User: The target is an (R)-specific enoyl-CoA hydratase from Pseudomonadota: MSYSFEDLTEGLSASIEKTVTEQDVQAFAQVTGDTNPVHLDADYAATTSFEKPIAHGMLTAGFISAAIGTQLPGPGCIYLEQTLKFRAPVFIGATVTTTVTVKELNERRRRAVIETVCTVEGKKVVTGEATIMIP

The starting antibody Fv is: VH: QVQLVQSGAEVKKPGSSVKVSCEASGVDWDRLSISWVRQAPGQGLEWMGGISEFFQSINYAQKFQGRVTITADGLTSTVYMELSRLRSEDTAVYFCARENIGDPYIPGGFDIWGQGTMVTVSA VL: DIQMTQSPSSLSASVGDRVTITCRASQSVIIKFNWYQQKPGKAPSLLIFSASNLQSGVPSRFSGSGSGTDFTLTISSLQPEDFATYYCQQNSIEGSTFGQGTKVEIK

Predicted starting complex, target first:
């Protein structure tokens, strides 16, 4: 799916869903080097308020990149900026819904400001905005 | 400066329901975890259930499953506990309490309590 | 459900005494184990969290210890304001259980 800048309108939206697996968390740790034991070590996590391993906040935020890069605008866009607020933990087994919505358009610069929201069972877990250029 | 203020005392007939409110002030709503704990006259503390915005969970003690409902309204920063099919044994003081989750690496306890709401169930 | 059994159910003590209250859990409790004090007509107040951490504003004569299934609250030198009922608690995201209480009375 690919949109030109001219195809974008304010309020245009797309969503993806991804269930977070233990293998996803292990792969993210391997690729990024983020081996914080709160994500990987059940005994360590059991001593925290979380009680179980939680997904990396940045893994969950990565689904925003997937939505932008594959759905809206899709291939051909250039990712310029992203703000993130981590609002709640994401446990292994949770299904994350990522919704991206065109908020503003700058025709001269061919940029979109896109609202980016990840939810689990309707509750926000990551929120933020992306600035995307569509040449 | 976190405070929990509960609704006033109630007198109820057997078979009816009661809904107790717990208004939270000075809280970060996204990190709110509230439990309901009751205490019958001369008896100990009994956990009934809890709701956590942060953990996105609602859980009930097995004894109360099917009779208790805990809800939250973020617009008014208020948590509610409703207990149905009341019996005389449900006569108790009902407390709401905040679980401190400010540092998840050192789990806190119930550090802020409401003043309690007396519910009397009598024919 | 985890069961929490306190010992003793009540005790009489004098000011200055060392008081020890124990709590046994029916299953292992990893870290979320707390102690509360309650005076008549009042809400409980938190004394100890995560087995051994002293809540802010609580006098240093209170201490907690233990792990697994056996936990202890100690008052090193009992003061007049310490005559109250004490409760242990295990906690988790899925649920919580209080012990039955220990009443500490003046001798």
């Amino acid at each position: 799916m690919s949109y030109s800048f001219e195809d974008l309108t304010e309020g245009l939206s797309a969503s993806i869903e991804k269930t977070v697996t233990e293998q996803d968390v292990q792969a993210f740790a391997q690729v990024t080097g983020d081996t914080n034991p709160v994500h990987l070590d059940a005994d360590y996590a059991a001593t925290t308020s979380f009680e179980k391993p939680i997904a990396h906040g940045m893994l969950t935020a990565g689904f925003i990149s997937a939505a932008i890069g594959t759905q809206l605008p899709g291939p051909g866009c250039i990712y310029l900026e992203q703000t993130l607020k981590f609002r709640a933990p994401v446990f292994i087994g949770a299904t994350v819904t990522t919704t991206v919505t065109v908020k503003e358009l700058n025709e001269r610069r061919r940029r979109a400001v896109i609202e980016t929201v990840c939810t689990v069972e309707g509750k926000k877990v990551v929120t933020g905005e992306a600035t995307i250029m569509i040449p | 400066q976190v405070q929990l203020v509960q609704s006033g005392a109630e007198v109820k007939k057997p078979g009816s329901s009661v809904k107790v409110s717990c208004e939270a002030s000075g809280v970060d709503w996204d990190r709110l975890s509230i439990s309901w704990v009751r205490q019958a006259p001369g008896q100990g503390l009994e956990w009934m259930g809890g709701i956590s915005e942060f953990f996105q969970s609602i859980n009930y003690a097995q004894k109360f499953q099917g009779r208790v409902t805990i809800t939250a309204d973020g617009l008014t920063s208020t948590v509610y506990m409703e207990l149905s099919r009341l019996r005389s044994e449900d006569t108790a003081v009902y407390f709401c309490a905040r679980e401190n989750i400010g540092d998840p690496y050192i789990p806190g306890g119930f550090d802020i309590w409401g003043q309690g709401t007396m519910v009397t169930v009598s024919a | 459900d985890i069961q929490m059994t306190q010992s003793p159910s009540s005790l009489s003590a004098s000011v200055g005494d060392r008081v020890t209250i124990t709590c046994r859990a029916s299953q292992s409790v990893i870290i979320k184990f707390n102690w509360y004090q309650q005076k008549p007509g009042k809400a409980p107040s938190l004394l100890i969290f995560s087995a051994s951490n002293l809540q802010s504003g609580v006098p240093s004569r209170f201490s907690g210890s233990g792990s697994g299934t056996d936990f202890t609250l100690t008052i090193s030198s009992l003061q007049p304001e310490d005559f109250a009922t004490y409760y242990c608690q295990q906690n988790s995201i899925e649920g919580s259980t209080f012990g039955q209480g220990t009443k500490v009375e003046i001798k």

Reply: The structures and effects on binding described here are a computational model's best guesses, not measurements.

User: Numbering each chain sequentially, with H: for heavy, L: for light and no prefix for the target, what do H:Glu53Gln and H:Phe54Arg do?

Reply: H:Glu53 forms a salt bridge with Lys123, and H:Phe54 rests against Phe50, Ala88 and Pro89. The pair is expected to hurt badly. No reliable binding mode emerges, perhaps because it removes a charge pair and pushes arginine into a nonpolar patch.

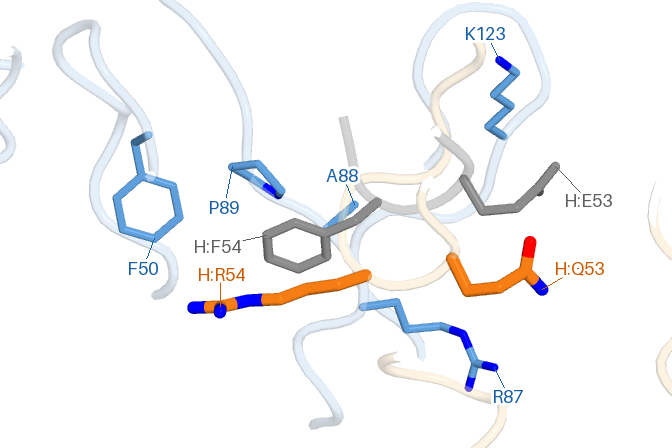
H:Phe54Arg and H:Glu53Gln near Phe50, Pro89 and Lys123, with old side chains gray, new ones orange and target residues blue. Each close-up shows one of several predicted models, with close polar atoms joined by dashes; the discussion ignores those that don't recur across predictions.

User: What about H:Phe55Gly with H:Tyr105Leu?

Reply: H:Phe55 covers Ser49, Phe50 and Phe91, while H:Tyr105 meets Val38, Tyr44 and Thr48. This candidate comes out far behind in the prediction. Its placement is uncertain, and losing both rings probably strips away too much packing surface.

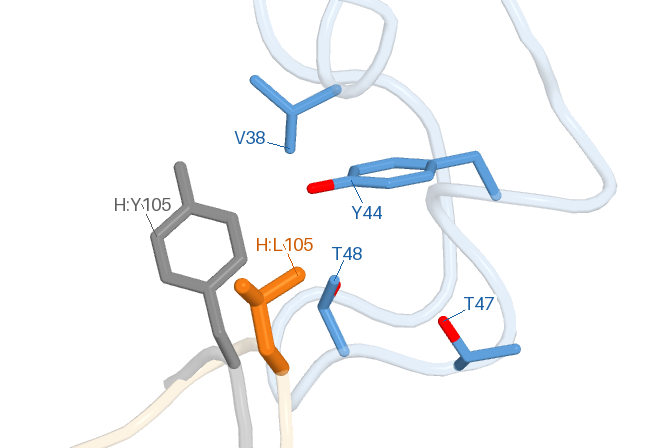
H:Tyr105Leu overlaid on the earlier pose, beside Val38, Tyr44 and Thr48.

User: And H:Phe55Asp, H:Pro107Asp, L:Ile31Thr and L:Asn91Glu?

Reply: Besides H:Phe55's aromatic contacts, H:Pro107 touches Thr48 and Ser49, L:Ile31 touches Thr47, and L:Asn91 grazes Glu51. The set is predicted to be very damaging. There is no dependable structure, but added acids plausibly suit neither the aromatic patch nor Glu51.

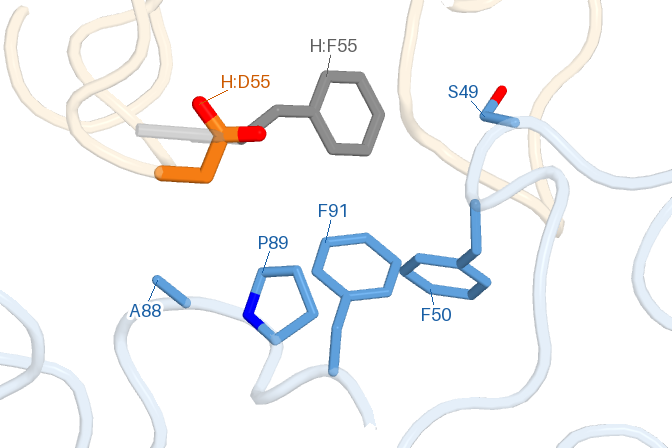
H:Phe55Asp overlaid on the earlier pose, beside Ser49, Phe50 and Phe91.

User: How do H:Tyr105Leu and H:Pro107Arg fare?

Reply: Both sit in CDR-H3, the tyrosine against Val38, Tyr44 and Thr48, the proline against Thr48 and Ser49. Replacing them is expected to hurt severely. The antibody finds no clear position, possibly because the loop loses both a ring and proline's stiffness.

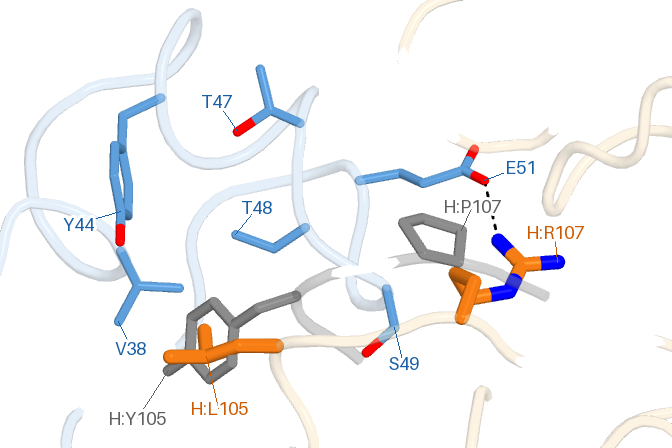
H:Pro107Arg and H:Tyr105Leu near Val38, Tyr44, Thr48 and Ser49.

User: What about H:Gln56His, H:Ile101Leu, L:Lys32His and L:Ser92Arg?

Reply: H:Gln56 skims the surface around Ala88 and Lys123, H:Ile101 has no steady partner, and L:Ser92 grazes Glu51. L:Lys32 hydrogen-bonds to Ser49's backbone and pairs with Glu51. This candidate comes out ahead in the prediction and replaces the starting design as the incumbent.

H:His56 lies against Ala88 and Lys123 and hydrogen-bonds to Lys124's backbone, while H:Leu101 brushes Ser49. L:His32 hydrogen-bonds to Ala46's backbone and still touches Glu51, whose salt bridge passes to L:Arg92. Nearby, H:Phe55 gains Pro89, H:Pro107 trades Ser49 for Thr47, H:Tyr105 leaves Thr48, and H:Glu53 loses Lys123. Adding contacts while keeping Glu51 paired may explain the gain, though no single replacement can be credited.

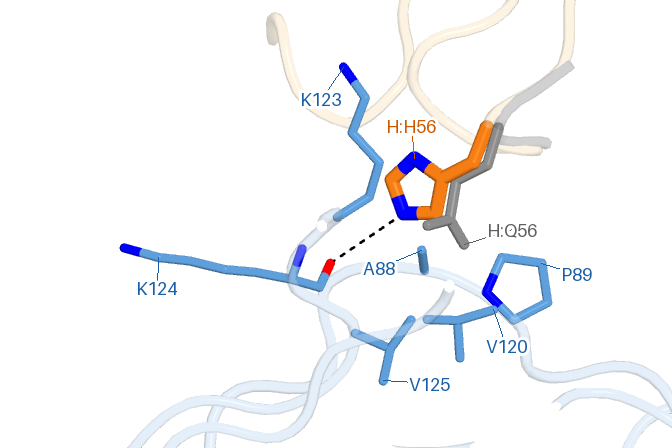
H:Gln56His near Ala88, Lys123 and Lys124.

User: From there, what do H:Leu101Phe, H:Tyr105Arg, L:Ile30Lys and L:Arg92Trp do?

Reply: H:Leu101 brushes Ser49, H:Tyr105 meets Val38 and Tyr44, L:Ile30 touches Ala46, and L:Arg92 pairs with Glu51. The combination is predicted to be highly damaging. No trustworthy complex results, likely because charges replace packing residues and the salt bridge becomes impossible.

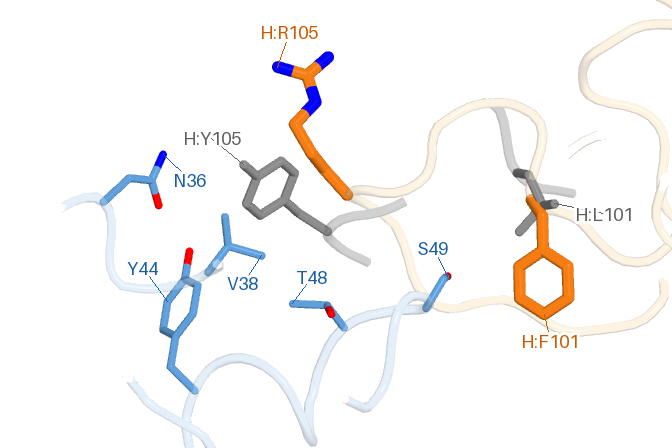
H:Tyr105Arg and H:Leu101Phe overlaid on the earlier pose, near Val38, Tyr44 and Ser49.

User: And H:Asp30Asn with H:Tyr105Phe?

Reply: H:Asp30 forms a salt bridge with Arg87, and H:Tyr105 leans on Val38 and Tyr44. The pair comes out far behind in the prediction, with no settled binding mode. Both replacements are conservative, so the charge, the hydroxyl or both may matter.

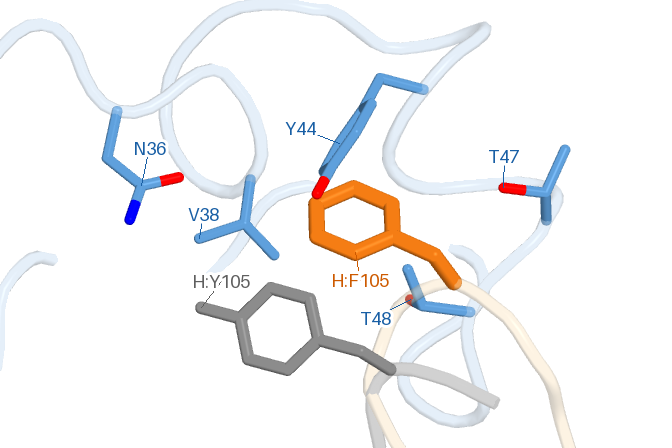
H:Tyr105Phe overlaid on the earlier pose, beside Asn36, Val38 and Tyr44.

User: What happens with H:Phe55Trp, H:Leu101Phe, H:Tyr105Phe and L:Asn91Ser?

Reply: H:Phe55 fits among Ser49, Phe50, Pro89 and Phe91, and H:Tyr105 against Val38 and Tyr44. H:Leu101 just reaches Ser49, as L:Asn91 does Glu51. These replacements are expected to hurt greatly. The geometry is unresolved, so crowding by larger rings and the missing hydroxyl are only possible causes.

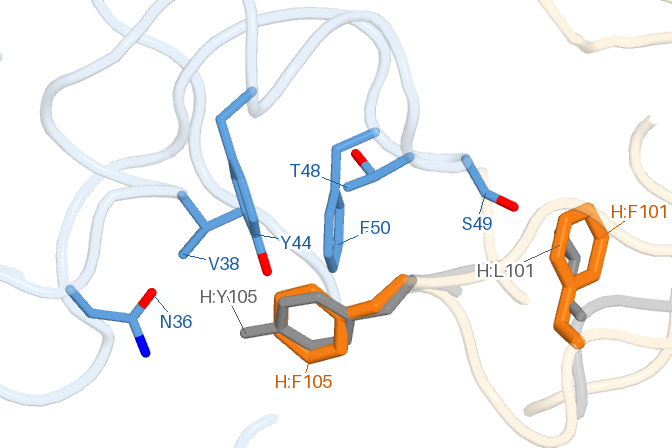
H:Tyr105Phe and H:Leu101Phe near Asn36, Tyr44 and Ser49.

User: How about H:Asp30Tyr, H:Glu53Asp, H:Phe54Ile and H:Pro104Asp?

Reply: H:Asp30 pairs with Arg87, H:Glu53 now lacks a steady partner, and H:Phe54 covers Phe50, Ala88 and Pro89. H:Pro104 touches Phe50, and its backbone hydrogen-bonds to Ser49. The candidate falls far behind in the prediction and cannot be placed reliably. Lost charge pairing, poorer packing and a looser CDR-H3 could all contribute.

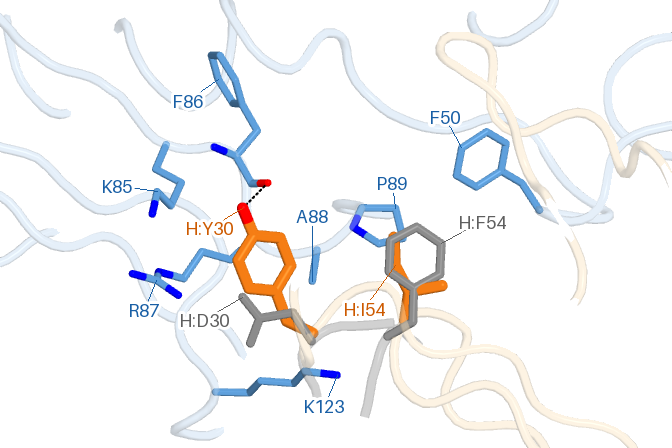
H:Phe54Ile and H:Asp30Tyr near Phe50, Arg87 and Pro89.

User: And H:Phe54Leu, H:Pro107Asn, L:Ile31Leu and L:Ile93Leu?

Reply: H:Phe54 occupies the Phe50 patch, H:Pro107 touches Thr47 and Thr48, and L:Ile31 touches Thr47. L:Ile93 holds Glu51 through packing and a backbone hydrogen bond. The set is predicted to be severely damaging. No convincing arrangement appears, perhaps because the ring or the proline supplies a necessary shape.

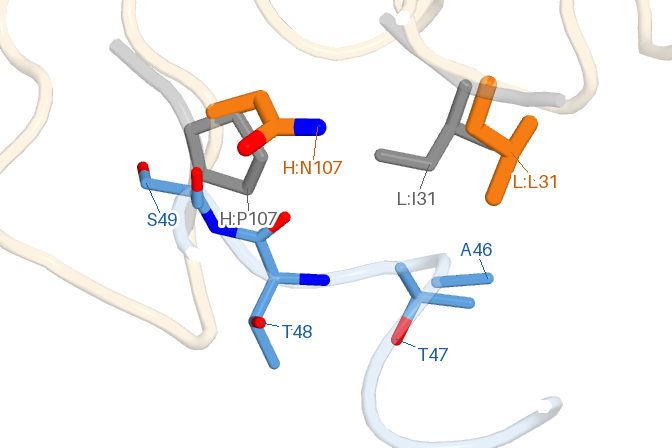
H:Pro107Asn and L:Ile31Leu overlaid on the earlier pose, beside Thr47 and Thr48.

User: What do H:Asp30Asn, H:Glu53Gln, L:Ile30Phe and L:Asn91Gly do?

Reply: H:Asp30 pairs with Arg87, H:Glu53 has no stable contact, L:Ile30 touches Ala46, and L:Asn91 grazes Glu51. This is expected to hurt considerably. H:Asn30 loses Arg87, while the other positions keep their roles, including L:Phe30 against Ala46. The missing salt bridge is the likeliest cause, though it is not isolated.

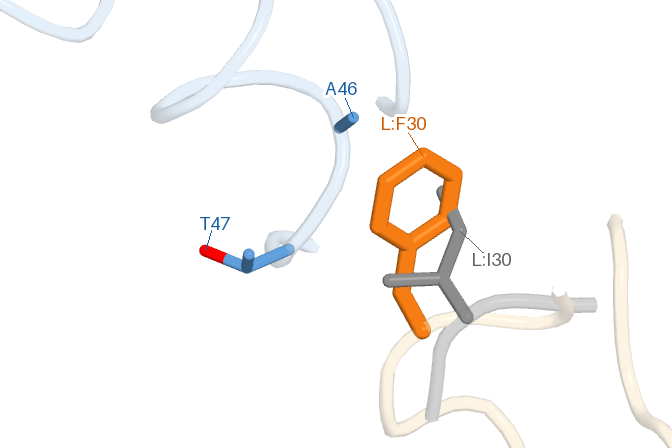
L:Ile30Phe beside Ala46 and Thr47.

User: What about H:Glu53Gln, H:Phe54Tyr, L:Ile31His and L:His32Leu?

Reply: H:Glu53 is unpaired, H:Phe54 covers its nonpolar patch, and L:Ile31 touches Thr47. L:His32 contacts Ala46's backbone and Glu51. The candidate comes out far behind in the prediction, its orientation unclear. Leucine cannot make histidine's side-chain hydrogen bond, and the added polar groups may fit poorly.

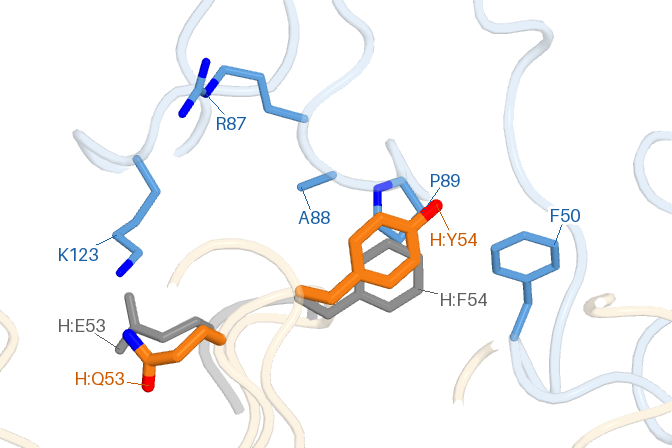
H:Phe54Tyr and H:Glu53Gln near Phe50, Ala88, Pro89 and Lys123.

User: And H:Phe55Arg, H:Tyr105Asp, L:Ile31Val and L:Ile93Leu?

Reply: H:Phe55 lies by Phe50 and Phe91, H:Tyr105 by Val38 and Tyr44, L:Ile31 by Thr47, and L:Ile93 by Glu51. The set is predicted to be damaging. H:Arg55 hydrogen-bonds to Ser49's backbone and pairs with Glu51, H:Glu53 regains Lys123, and L:Leu93 keeps the old contacts. However, H:Asp105 and L:Val31 only skim the target, and H:Phe54 and H:His56 lose Ala88. The new polar contacts apparently cannot repay the lost packing.

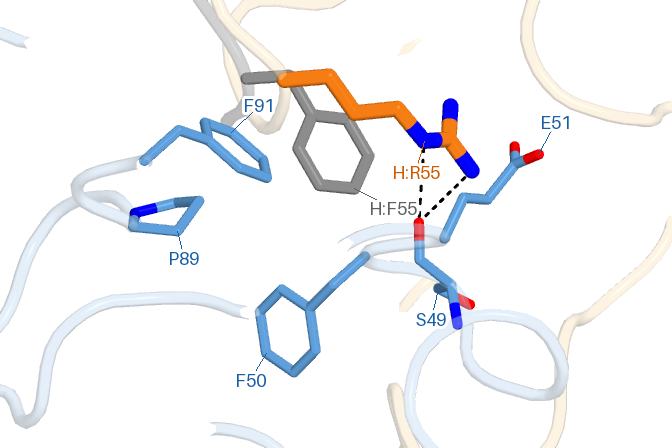
H:Phe55Arg near Ser49, Phe50, Glu51 and Phe91.

User: How do L:Asn91Asp and L:Ile93Arg fare?

Reply: In CDR-L3, L:Asn91 grazes Glu51, while L:Ile93 rests against it and offers a backbone hydrogen bond. The pair is predicted to be advantageous and joins the incumbent. The contacts stay the same, so they do not explain the gain. Arginine may complement Glu51's charge, but no new salt bridge appears, and an acid arrives alongside it.

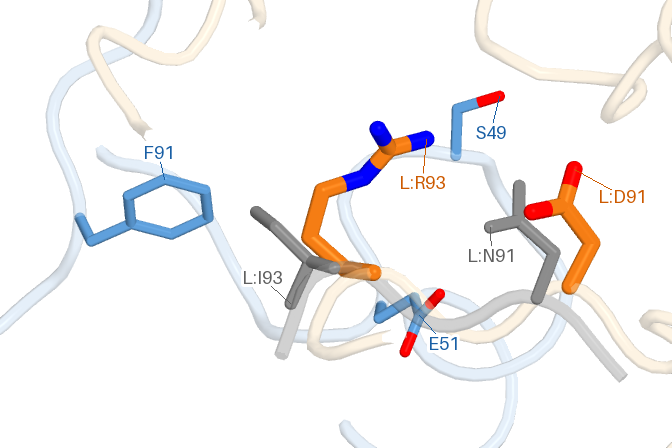
L:Ile93Arg and L:Asn91Asp near the target's Ser49, Glu51 and Phe91.

User: What about H:Asp30Pro with H:Phe55Met?

Reply: H:Asp30 pairs with Arg87, and H:Phe55 meets Ser49, Phe50, Pro89 and Phe91. The replacements are expected to hurt badly, leaving no credible complex. Proline cannot form the salt bridge, and flexible methionine probably substitutes poorly for a flat ring.

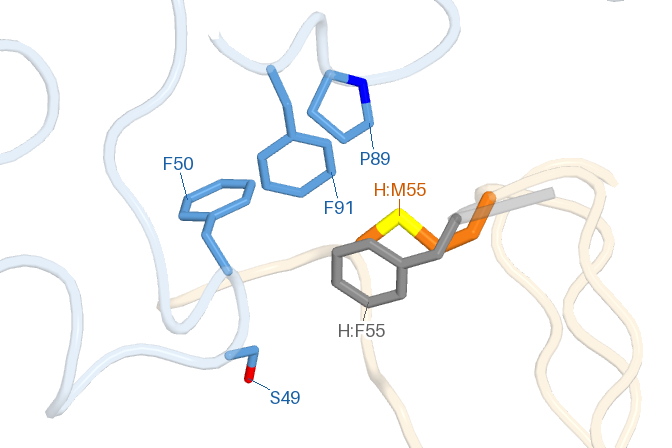
H:Phe55Met overlaid on the earlier pose, beside Phe50, Pro89 and Phe91.

User: Which design is best overall, and what does this target want?

Reply: The incumbent carrying H:Gln56His, H:Ile101Leu, L:Lys32His, L:Asn91Asp, L:Ser92Arg and L:Ile93Arg comes out far ahead of the start in the prediction: VH: QVQLVQSGAEVKKPGSSVKVSCEASGVDWDRLSISWVRQAPGQGLEWMGGISEFFHSINYAQKFQGRVTITADGLTSTVYMELSRLRSEDTAVYFCARENLGDPYIPGGFDIWGQGTMVTVSA VL: DIQMTQSPSSLSASVGDRVTITCRASQSVIIHFNWYQQKPGKAPSLLIFSASNLQSGVPSRFSGSGSGTDFTLTISSLQPEDFATYYCQQDRREGSTFGQGTKVEIK

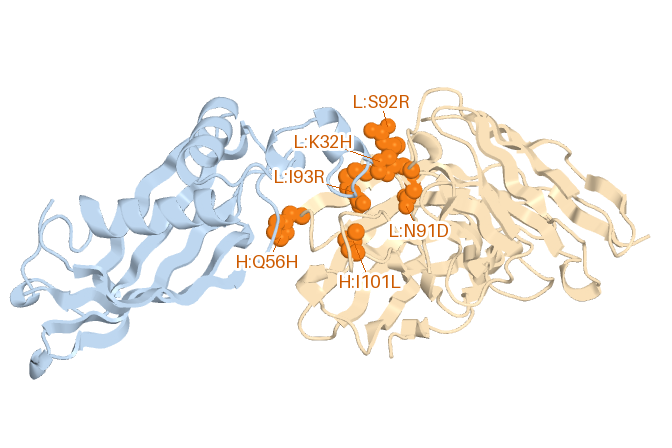
The final complex, with the target pale blue, the binder pale orange and changed side chains as orange spheres.

The predictions favor an aromatic core, with H:Phe54 and H:Phe55 around Phe50 and Pro89, and H:Tyr105 against Val38 and Tyr44. In the final model, that tyrosine also hydrogen-bonds to Asn36. They favor keeping H:Pro104, H:Pro107, L:Ile30 and L:Ile31 along the stretch from Ala46 to Phe50, and acidic H:Asp30 opposite Arg87.

Around this core, they prefer H:His56 by Ala88 and Lys123, and L:His32, L:Arg92 and L:Arg93 around Glu51. They argue against removing H:Asp30's charge or replacing the core rings and prolines, even with similar residues. Because every candidate combines replacements, these preferences are firmer for groups than for any single position.